The starting design is a 65-residue minibinder that rests against a DUF4276 domain-containing protein from Spirosomataceae, mainly through its first helix and the loop leading into it. All structures and binding effects described here are computed predictions, not experimental findings.

Target sequence: MGFICEGDVEKALIESPNFQNLLQRFEIECVKPIINAEGNGNLLPHNIQRHRDNLKDNNAEIVLIITDLDNSTSITSVKNRISPLVDEILIVSVKQVEAWFLADSITMSIICEPEYFFEFPENEVNPFETIRRELLRITGRGYGRYAKLKFADNFIRNGFSIENAANHPNCPSAKYFINKLQSLSRTHS

Starting binder sequence: MDERSFSVFLSEDPDLNEQYLEAYQASPEERARLESIRRLARQGRGALALRLYREFVRARERRRR

Co-folded model of the target and the binder:
């Protein structure tokens, strides 16, 4: 499987030990390089084709594209904009990738306070800011406004996993991601 | 599946709808039931649709224990 990530945080999640271990448990080979498109504009059809070609040259059988809902009003509009191929997988975090951090109650409980639970992480318009406010309110600690990658690295170091996020009762984008990976494991095994 | 996710289920976005149904691994029978509930809501029978959705979620949770 080859990966095309919108930005630095998505790439860091794919590269993380917990995600690589998940791929190994599903018997999915991670094709290198893990591509950082460096923005939504570089996921457009005329920009993404070179990344597909690179991954195919490295023996990728399946390409997974990971991005967020961000400014889009719908997942359908993201899908239409990117125009993934019929055999490609599109993962869209709702509404930003940081909703998955907020949904990881285990990691949030380590970083923020014991038994932490945020009920509807995908309802947050800006989950990054939501987590920053929660950390400041509960611990008195803050991250700078430019700290998205350092923020992600802190969560990864404290055990963040997409599996933990998918276990949240109200994080369907994370559940969808796990289910897509699992379906490929059953198909290829 | 949570009763408060009804607004996500009613979304006009077919790909958000499919992501939701796949996330919760809805069976073909469950998908058909949820689709009939959604159509009631879009026909202006929102109160009935919400009651049926809540009954569906509660019944599903009992079956998965």
């Amino acid at each position: 499987m080859g990966f095309i990530c919108e930005g630095d945080v998505e790439k860091a999640l794919i590269e993380s030990p917990n995600f690589q271990n998940l791929l190994q448990r599903f018997e999915i080979e991670c094709v290198k390089p893990i591509i950082n498109a460096e923005g939504n504009g570089n996921l457009l059809p005329h920009n993404i084709q070179r990344h597909r070609d690179n991954l195919k040259d490295n023996n990728a059988e399946i390409v997974l594209i990971i991005t967020d809902l961000d400014n889009s009003t719908s997942i359908t509009s993201v899908k239409n904009r990117i125009s993934p191929l019929v055999d490609e997988i599109l993962i869209v975090s709702v509404k930003q990738v940081e909703a998955w951090f907020l949904a990881d109650s285990i990691t949030m409980s380590i970083i923020c306070e014991p038994e932490y639970f945020f009920e509807f992480p995908e309802n947050e318009v800006n989950p990054f800011e939501t987590i920053r406010r929660e950390l400041l309110r509960i611990t008195g600690r803050g991250y700078g406004r430019y700290a998205k990658l350092k923020f992600a690295d802190n969560f990864i170091r404290n055990g963040f996993s997409i599996e933990n996020a998918a276990n949240h009762p109200n994080c369907p984008s994370a559940k969808y991601f796990i289910n897509k990976l699992q379906s490929l494991s059953r198909t290829h095994s | 599946m949570d009763e408060r996710s009804f607004s996500v289920f009613l979304s006009e976005d077919p790909d958000l709808n499919e992501q939701y149904l796949e996330a919760y691994q809805a069976s073909p029978e469950e998908r058909a039931r949820l689709e009939s509930i959604r159509r009631l809501a879009r026909q202006g029978r929102g109160a009935l649709a919400l009651r049926l959705y809540r009954e569906f979620v509660r019944a599903r949770e009992r079956r998965r224990r």

Every residue cited with a number above 65 belongs to the target. Binder D13, D15 and L16 gather around target I75 and T76, with D15 also forming a salt bridge to K79. Further along helix 1, Q19, Y20, E22, A23 and Y24 lie against the target stretch from P169 to K180. Near the binder's N-terminus, D2 touches target N170, and R4 meets E119 and F120.

The first variant, E22Q in helix 1, ranks worse than the starting design. The glutamate lies against target Y176, forms a salt bridge with K180 and makes a backbone hydrogen bond to N179. With glutamine, no reliable binding pose emerges. Since the amide is nearly the same size but neutral, the negative charge facing K180 is probably what matters.

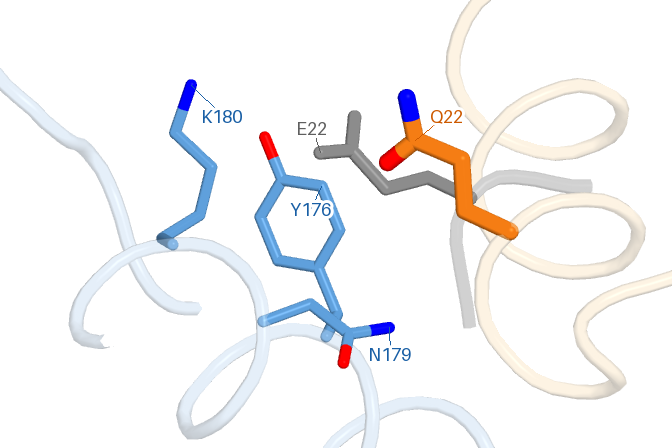
E22Q beside target Y176, N179 and K180, with the old side chain in gray, the new one in orange and target residues in blue. Throughout, dashed lines are the polar contacts of just the one model drawn; the discussion ignores those that don't recur across predictions.

D13P, in the loop before helix 1, is also disfavored by the calculation. The aspartate sits against target S74 and I75 and hydrogen-bonds to the backbone of I75 and T76 and to the T76 side chain. Proline has no polar side chain to do this and constrains the loop, which may explain why the binder is no longer placed with confidence.

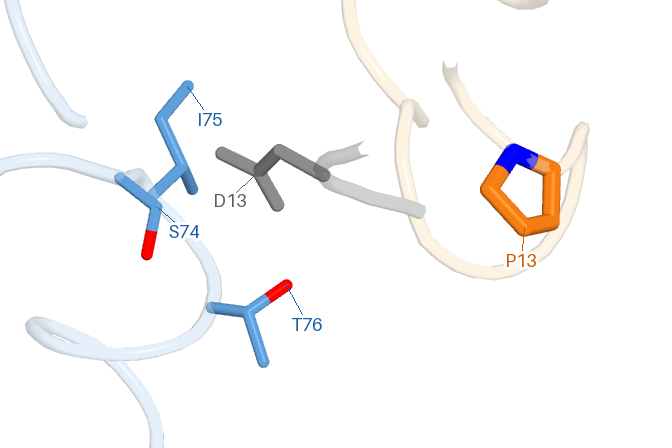
D13P overlaid on the earlier pose, with target S74, I75 and T76.

The combination S5R/Q19K/Y24R is predicted to bind worse, and its position on the target becomes uncertain. S5 only grazes target N170, but Q19 rests on S173 and Y176, and Y24 lies against K175 while hydrogen-bonding to the backbone of P169. Added positive charge near K175 and loss of the aromatic ring are plausible causes, though the substitutions cannot be judged separately.

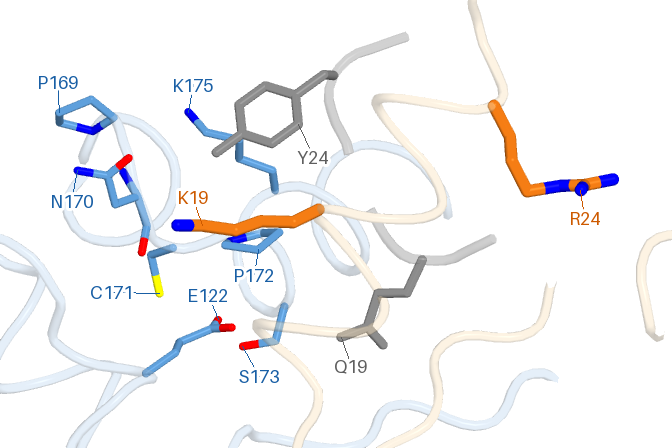
Q19K and Y24R overlaid on the earlier pose, with target E122, P169 to S173 and K175.

With D2N, the ranking is essentially unchanged, and the starting design is retained. The aspartate touches target N170, whereas the asparagine merely brushes F120. Neither the charge nor this contact near the binder's tip appears to contribute much.

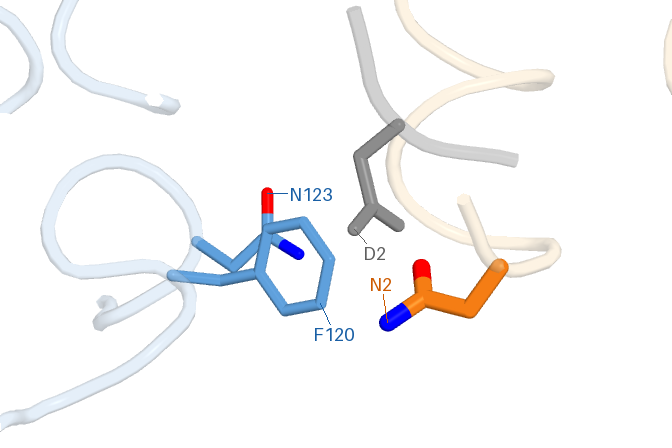
D2N with the old binder overlaid on the new pose, near target F120 and N123.

D13T/D15Q/E22S ranks worse and yields no dependable pose. It removes the carboxylates that hydrogen-bond around target I75 and T76 and pair with K79 and K180. The replacements are still polar, which suggests that polarity alone is not enough at one or more of these sites.

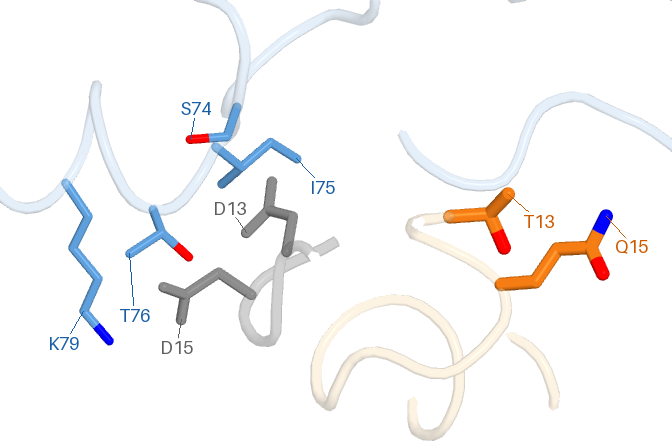
D13T and D15Q overlaid on the earlier pose, with target S74, I75, T76 and K79.

The calculation disfavors D2Q/E22I/Y24W, which does not settle into a clear binding mode. Isoleucine cannot replace the salt bridge from E22 to target K180, and tryptophan lacks the hydroxyl with which Y24 can reach the P169 backbone. Given the earlier single substitutions, the helix changes are likelier causes than the change at position 2.

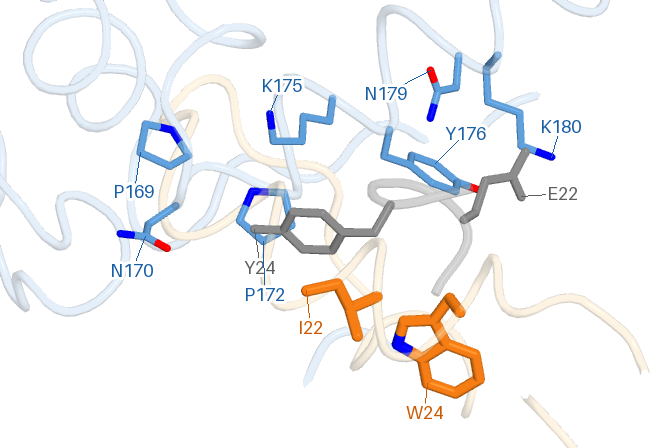
E22I and Y24W overlaid on the earlier pose, with target P169, N170, P172, K175, Y176, N179 and K180.

E22Y alone is predicted to destabilize the complex. A tyrosine could in principle stack against target Y176, where the glutamate lies, but no well-defined pose results. As with glutamine, the charge that pairs with K180 is gone, and extra aromatic surface does not seem to compensate.

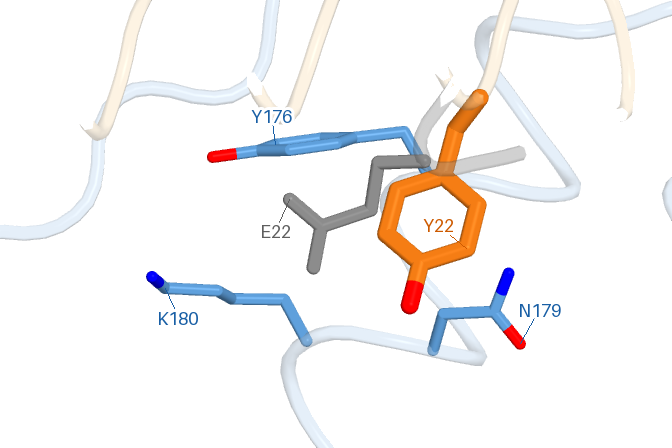
E22Y with target Y176, N179 and K180.

A23E, at the next position in helix 1, ranks worse. The alanine fits against target P172 and K175 and makes a backbone hydrogen bond to N179. Although glutamate might be expected to suit a nearby lysine, the docking becomes uncertain, probably because this close-fitting site has little room for a longer, charged side chain.

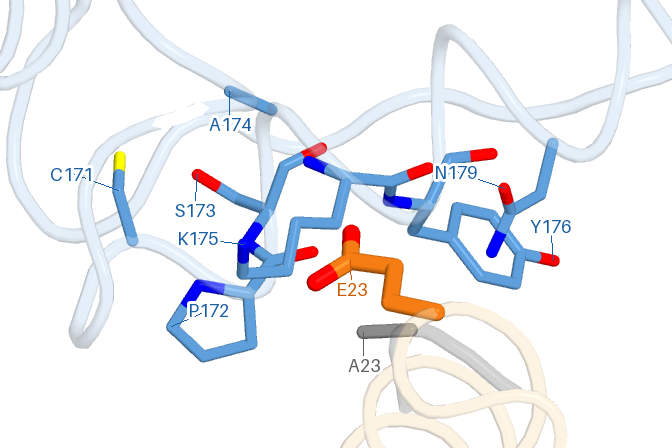
A23E overlaid on the earlier pose, with target C171 to Y176 and N179.

Worse binding is also predicted for D15W, near the start of helix 1. The aspartate lies against target I75 and T76, hydrogen-bonds to T76 and pairs with K79. Tryptophan gives no trustworthy pose, suggesting that this site needs a compact, charged group more than hydrophobic bulk.

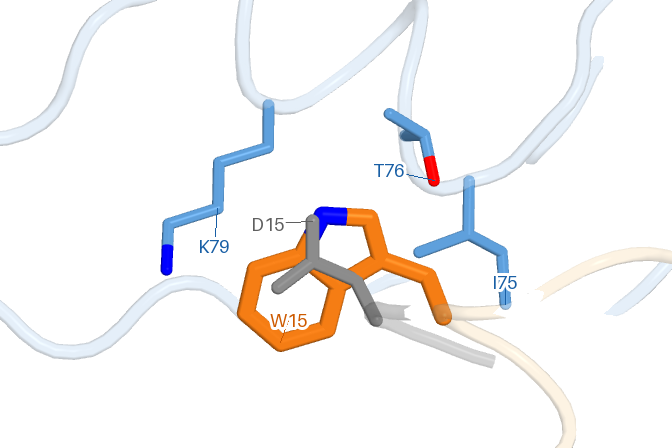
D15W with target I75, T76 and K79.

S7P, in the N-terminal loop, ranks better and becomes the best design so far. The serine has no persistent contact, whereas the proline lies against target F120. The loop's contacts also shift: binder F6 and V8 gain backbone hydrogen bonds to target N123, and V8 rests against that residue, while R4 gives up F120 and its salt bridge to E119. Proline may stiffen the loop in a shape that presents its backbone to N123.

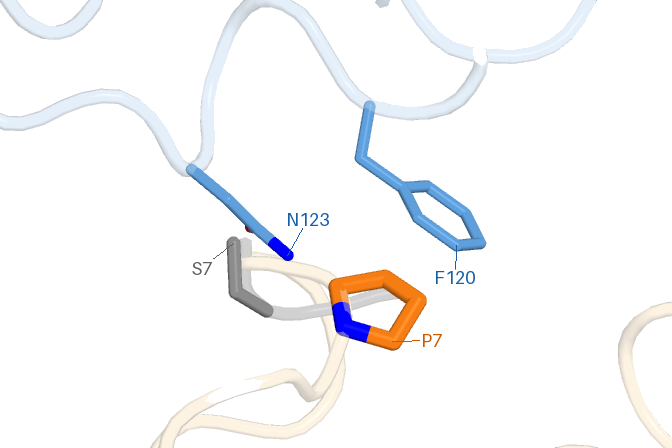
S7P with the old binder overlaid on the new pose, near target F120 and N123.

On this new background, D15Y/L16E/Y24E ranks far worse, with no reliable placement of the binder. D15 can no longer offer a carboxylate to target T76, a charge replaces the leucine against hydrophobic I75, and the ring that lies along K175 is removed. Any of these could contribute, and D15 has already proved sensitive to an aromatic replacement.

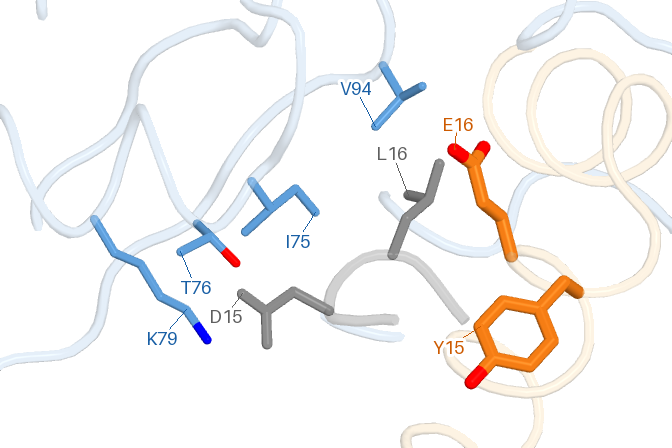
D15Y and L16E overlaid on the earlier pose, with target I75, T76, K79 and V94.

Y20M is predicted to stabilize the complex and is carried forward alongside S7P. Both the old and new side chains lie against target P172 from helix 1, so the contacts do not explain the gain. The slimmer, more flexible methionine may simply fit the proline ring better.

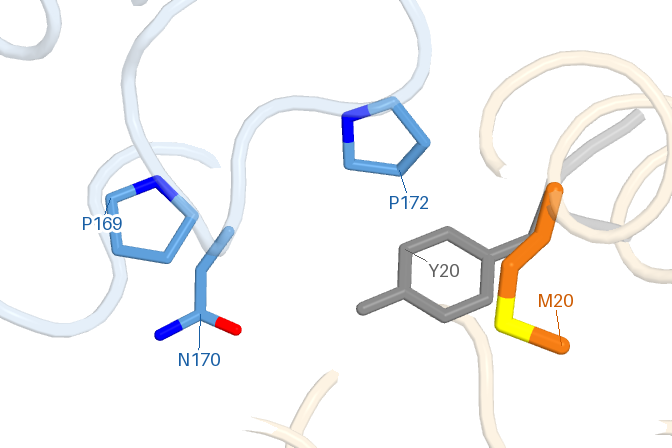
Y20M with target P169, N170 and P172.

R4P/V8M/Q19L ranks worse than the best design so far. Proline at position 4 loses the backbone hydrogen bond that R4 now makes to target N123. Methionine at position 8 keeps its own bond to N123 but moves from E122 to V94 and K95, while leucine at 19 adds P172 and S173 to the contact with Y176. Broader packing thus brings no net benefit, and the responsible substitution is not isolated.

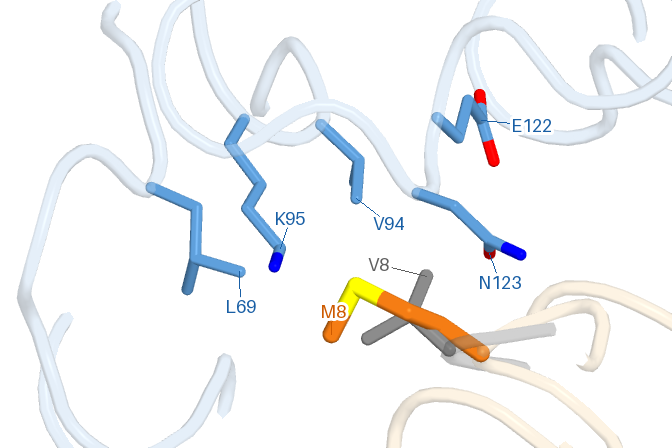
V8M with target L69, V94, K95, E122 and N123.

E3P/D13E/E61D is disfavored by the calculation. P3 gains a backbone hydrogen bond to target N123, but E13 only skims T73 and S74, without the aspartate's hydrogen bonds to I75 and T76. In helix 3, the shorter D61 no longer reaches P169. Elsewhere, D15 loses its packing on T76 and its salt bridge to K79, and E22 loses its backbone bond to N179. Both acidic swaps preserve charge, so side-chain length seems to matter at one or both positions.

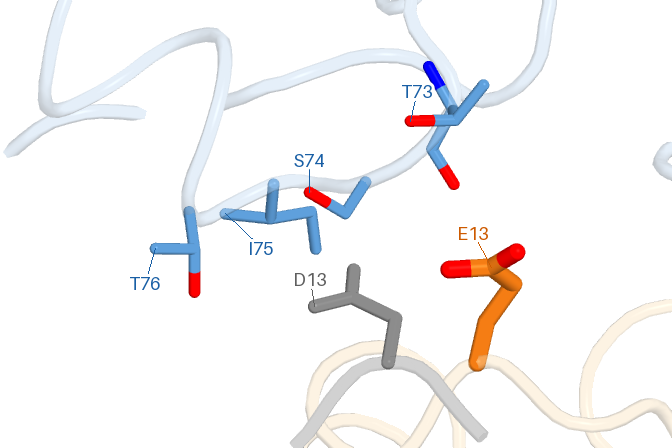
D13E with target T73, S74, I75 and T76.

F6L/G46A/R60Y ranks far better, and all three substitutions are kept. In helix 3, Y60 lies against target K175, where the arginine had no lasting contact, and neighboring E61 gains a salt bridge to the same lysine. Binder V8 also picks up target V94, and D13 packs against I75. L6 loses the backbone bond to N123, and neither it nor A46 steadily touches the target. Replacing a positive charge near K175 with an aromatic ring may help, as may alanine's greater helix propensity, but the gain belongs to the set as a whole.

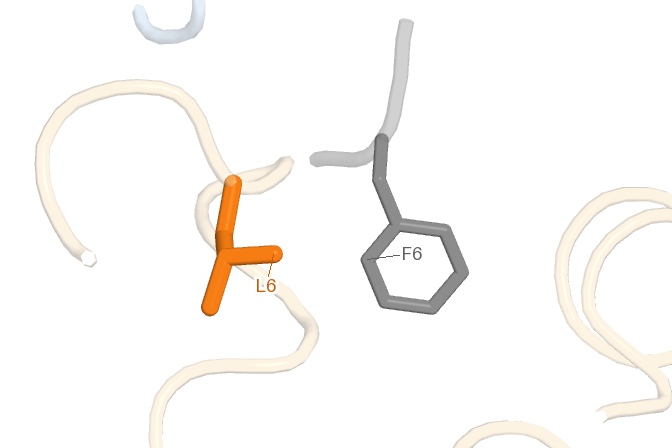
F6L with the old binder overlaid on the new pose and no target residue close enough to be drawn.

L6I/E22F/E61N is predicted to bind far worse than the best design so far, and its pose is unresolved. Position 6 has no steady contact to lose, but the other substitutions remove the acids that pair with target K180 and K175. The result agrees with every earlier replacement of E22, although it does not establish how much E61 contributes.

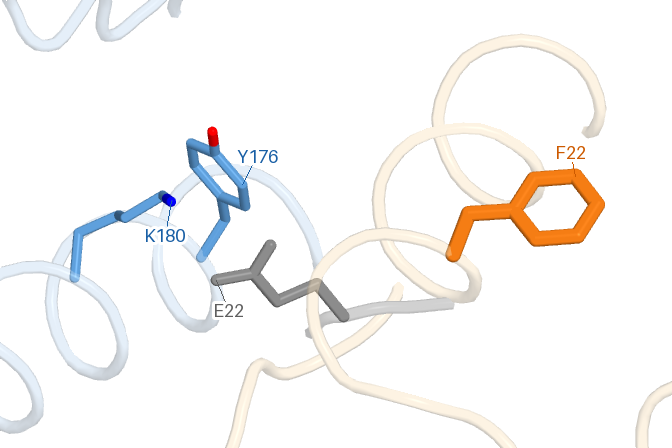
E22F overlaid on the earlier pose, with target Y176 and K180.

P7L/L16W/M20W ranks far worse as well. The tryptophans still lie against target I75 and P172, as leucine and methionine do. P7 by now only grazes N123 and L7 makes no stable contact, yet neighboring V8 loses V94, E122 and its backbone bond to N123. This fits a role for proline in shaping the loop, though the bulky rings could also shift the binder.

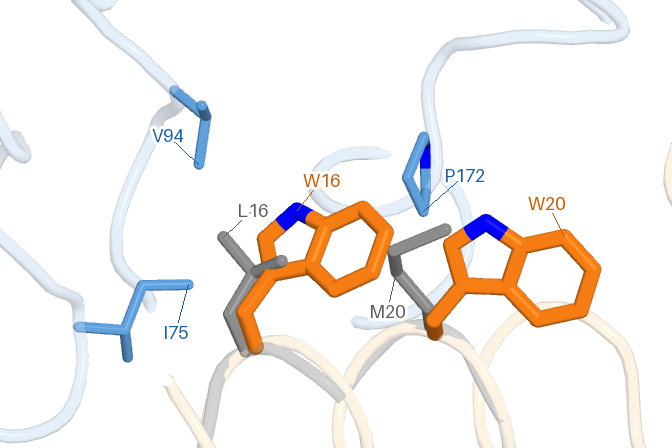
L16W and M20W with target I75, V94 and P172.

The best design overall carries F6L/S7P/Y20M/G46A/R60Y. It ranks far better than the start, and its interface is predicted with confidence.

Final binder sequence: MDERSLPVFLSEDPDLNEQMLEAYQASPEERARLESIRRLARQGRAALALRLYREFVRAYERRRR

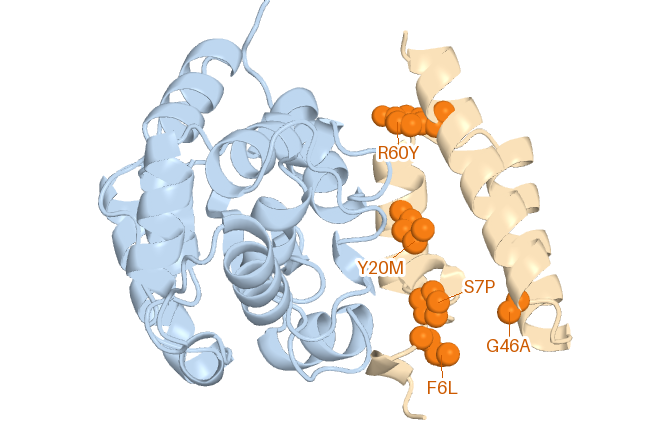
The final complex, with the target in pale blue, the binder in pale orange and side chains that differ from the start as orange spheres.

Against this target, the predictions favor a binder that holds helix 1 in place with well-positioned acids: aspartate at 13 for hydrogen bonds to target I75 and T76, aspartate at 15 for T76 and K79, and glutamate at 22 for K180. Between them, the preferred side chains are nonpolar and modest in size, with leucine at 16 against I75, methionine at 20 against P172 and alanine at 23 in the close fit by P172 and K175. Q19 covers Y176, and Y24 combines packing with a hydrogen bond to the P169 backbone, although positions 16, 19 and 24 are tested only in combinations.

The calculation also favors proline at 7, which appears to position V8 against target V94, E122 and N123. Helix 3 completes the modelled interface: L50, Y53 and R54 lie against F120, R54 pairs with E119, V57 and E61 cover P169, and Y60 and E61 engage K175. R64 hydrogen-bonds to N167 but places a positive charge near K175, a possible liability that remains untested. The predictions argue against neutralizing the helix 1 acids, replacing D13 or putting a long, charged residue at 23, and, less directly, against large aromatic rings at 16 and 20.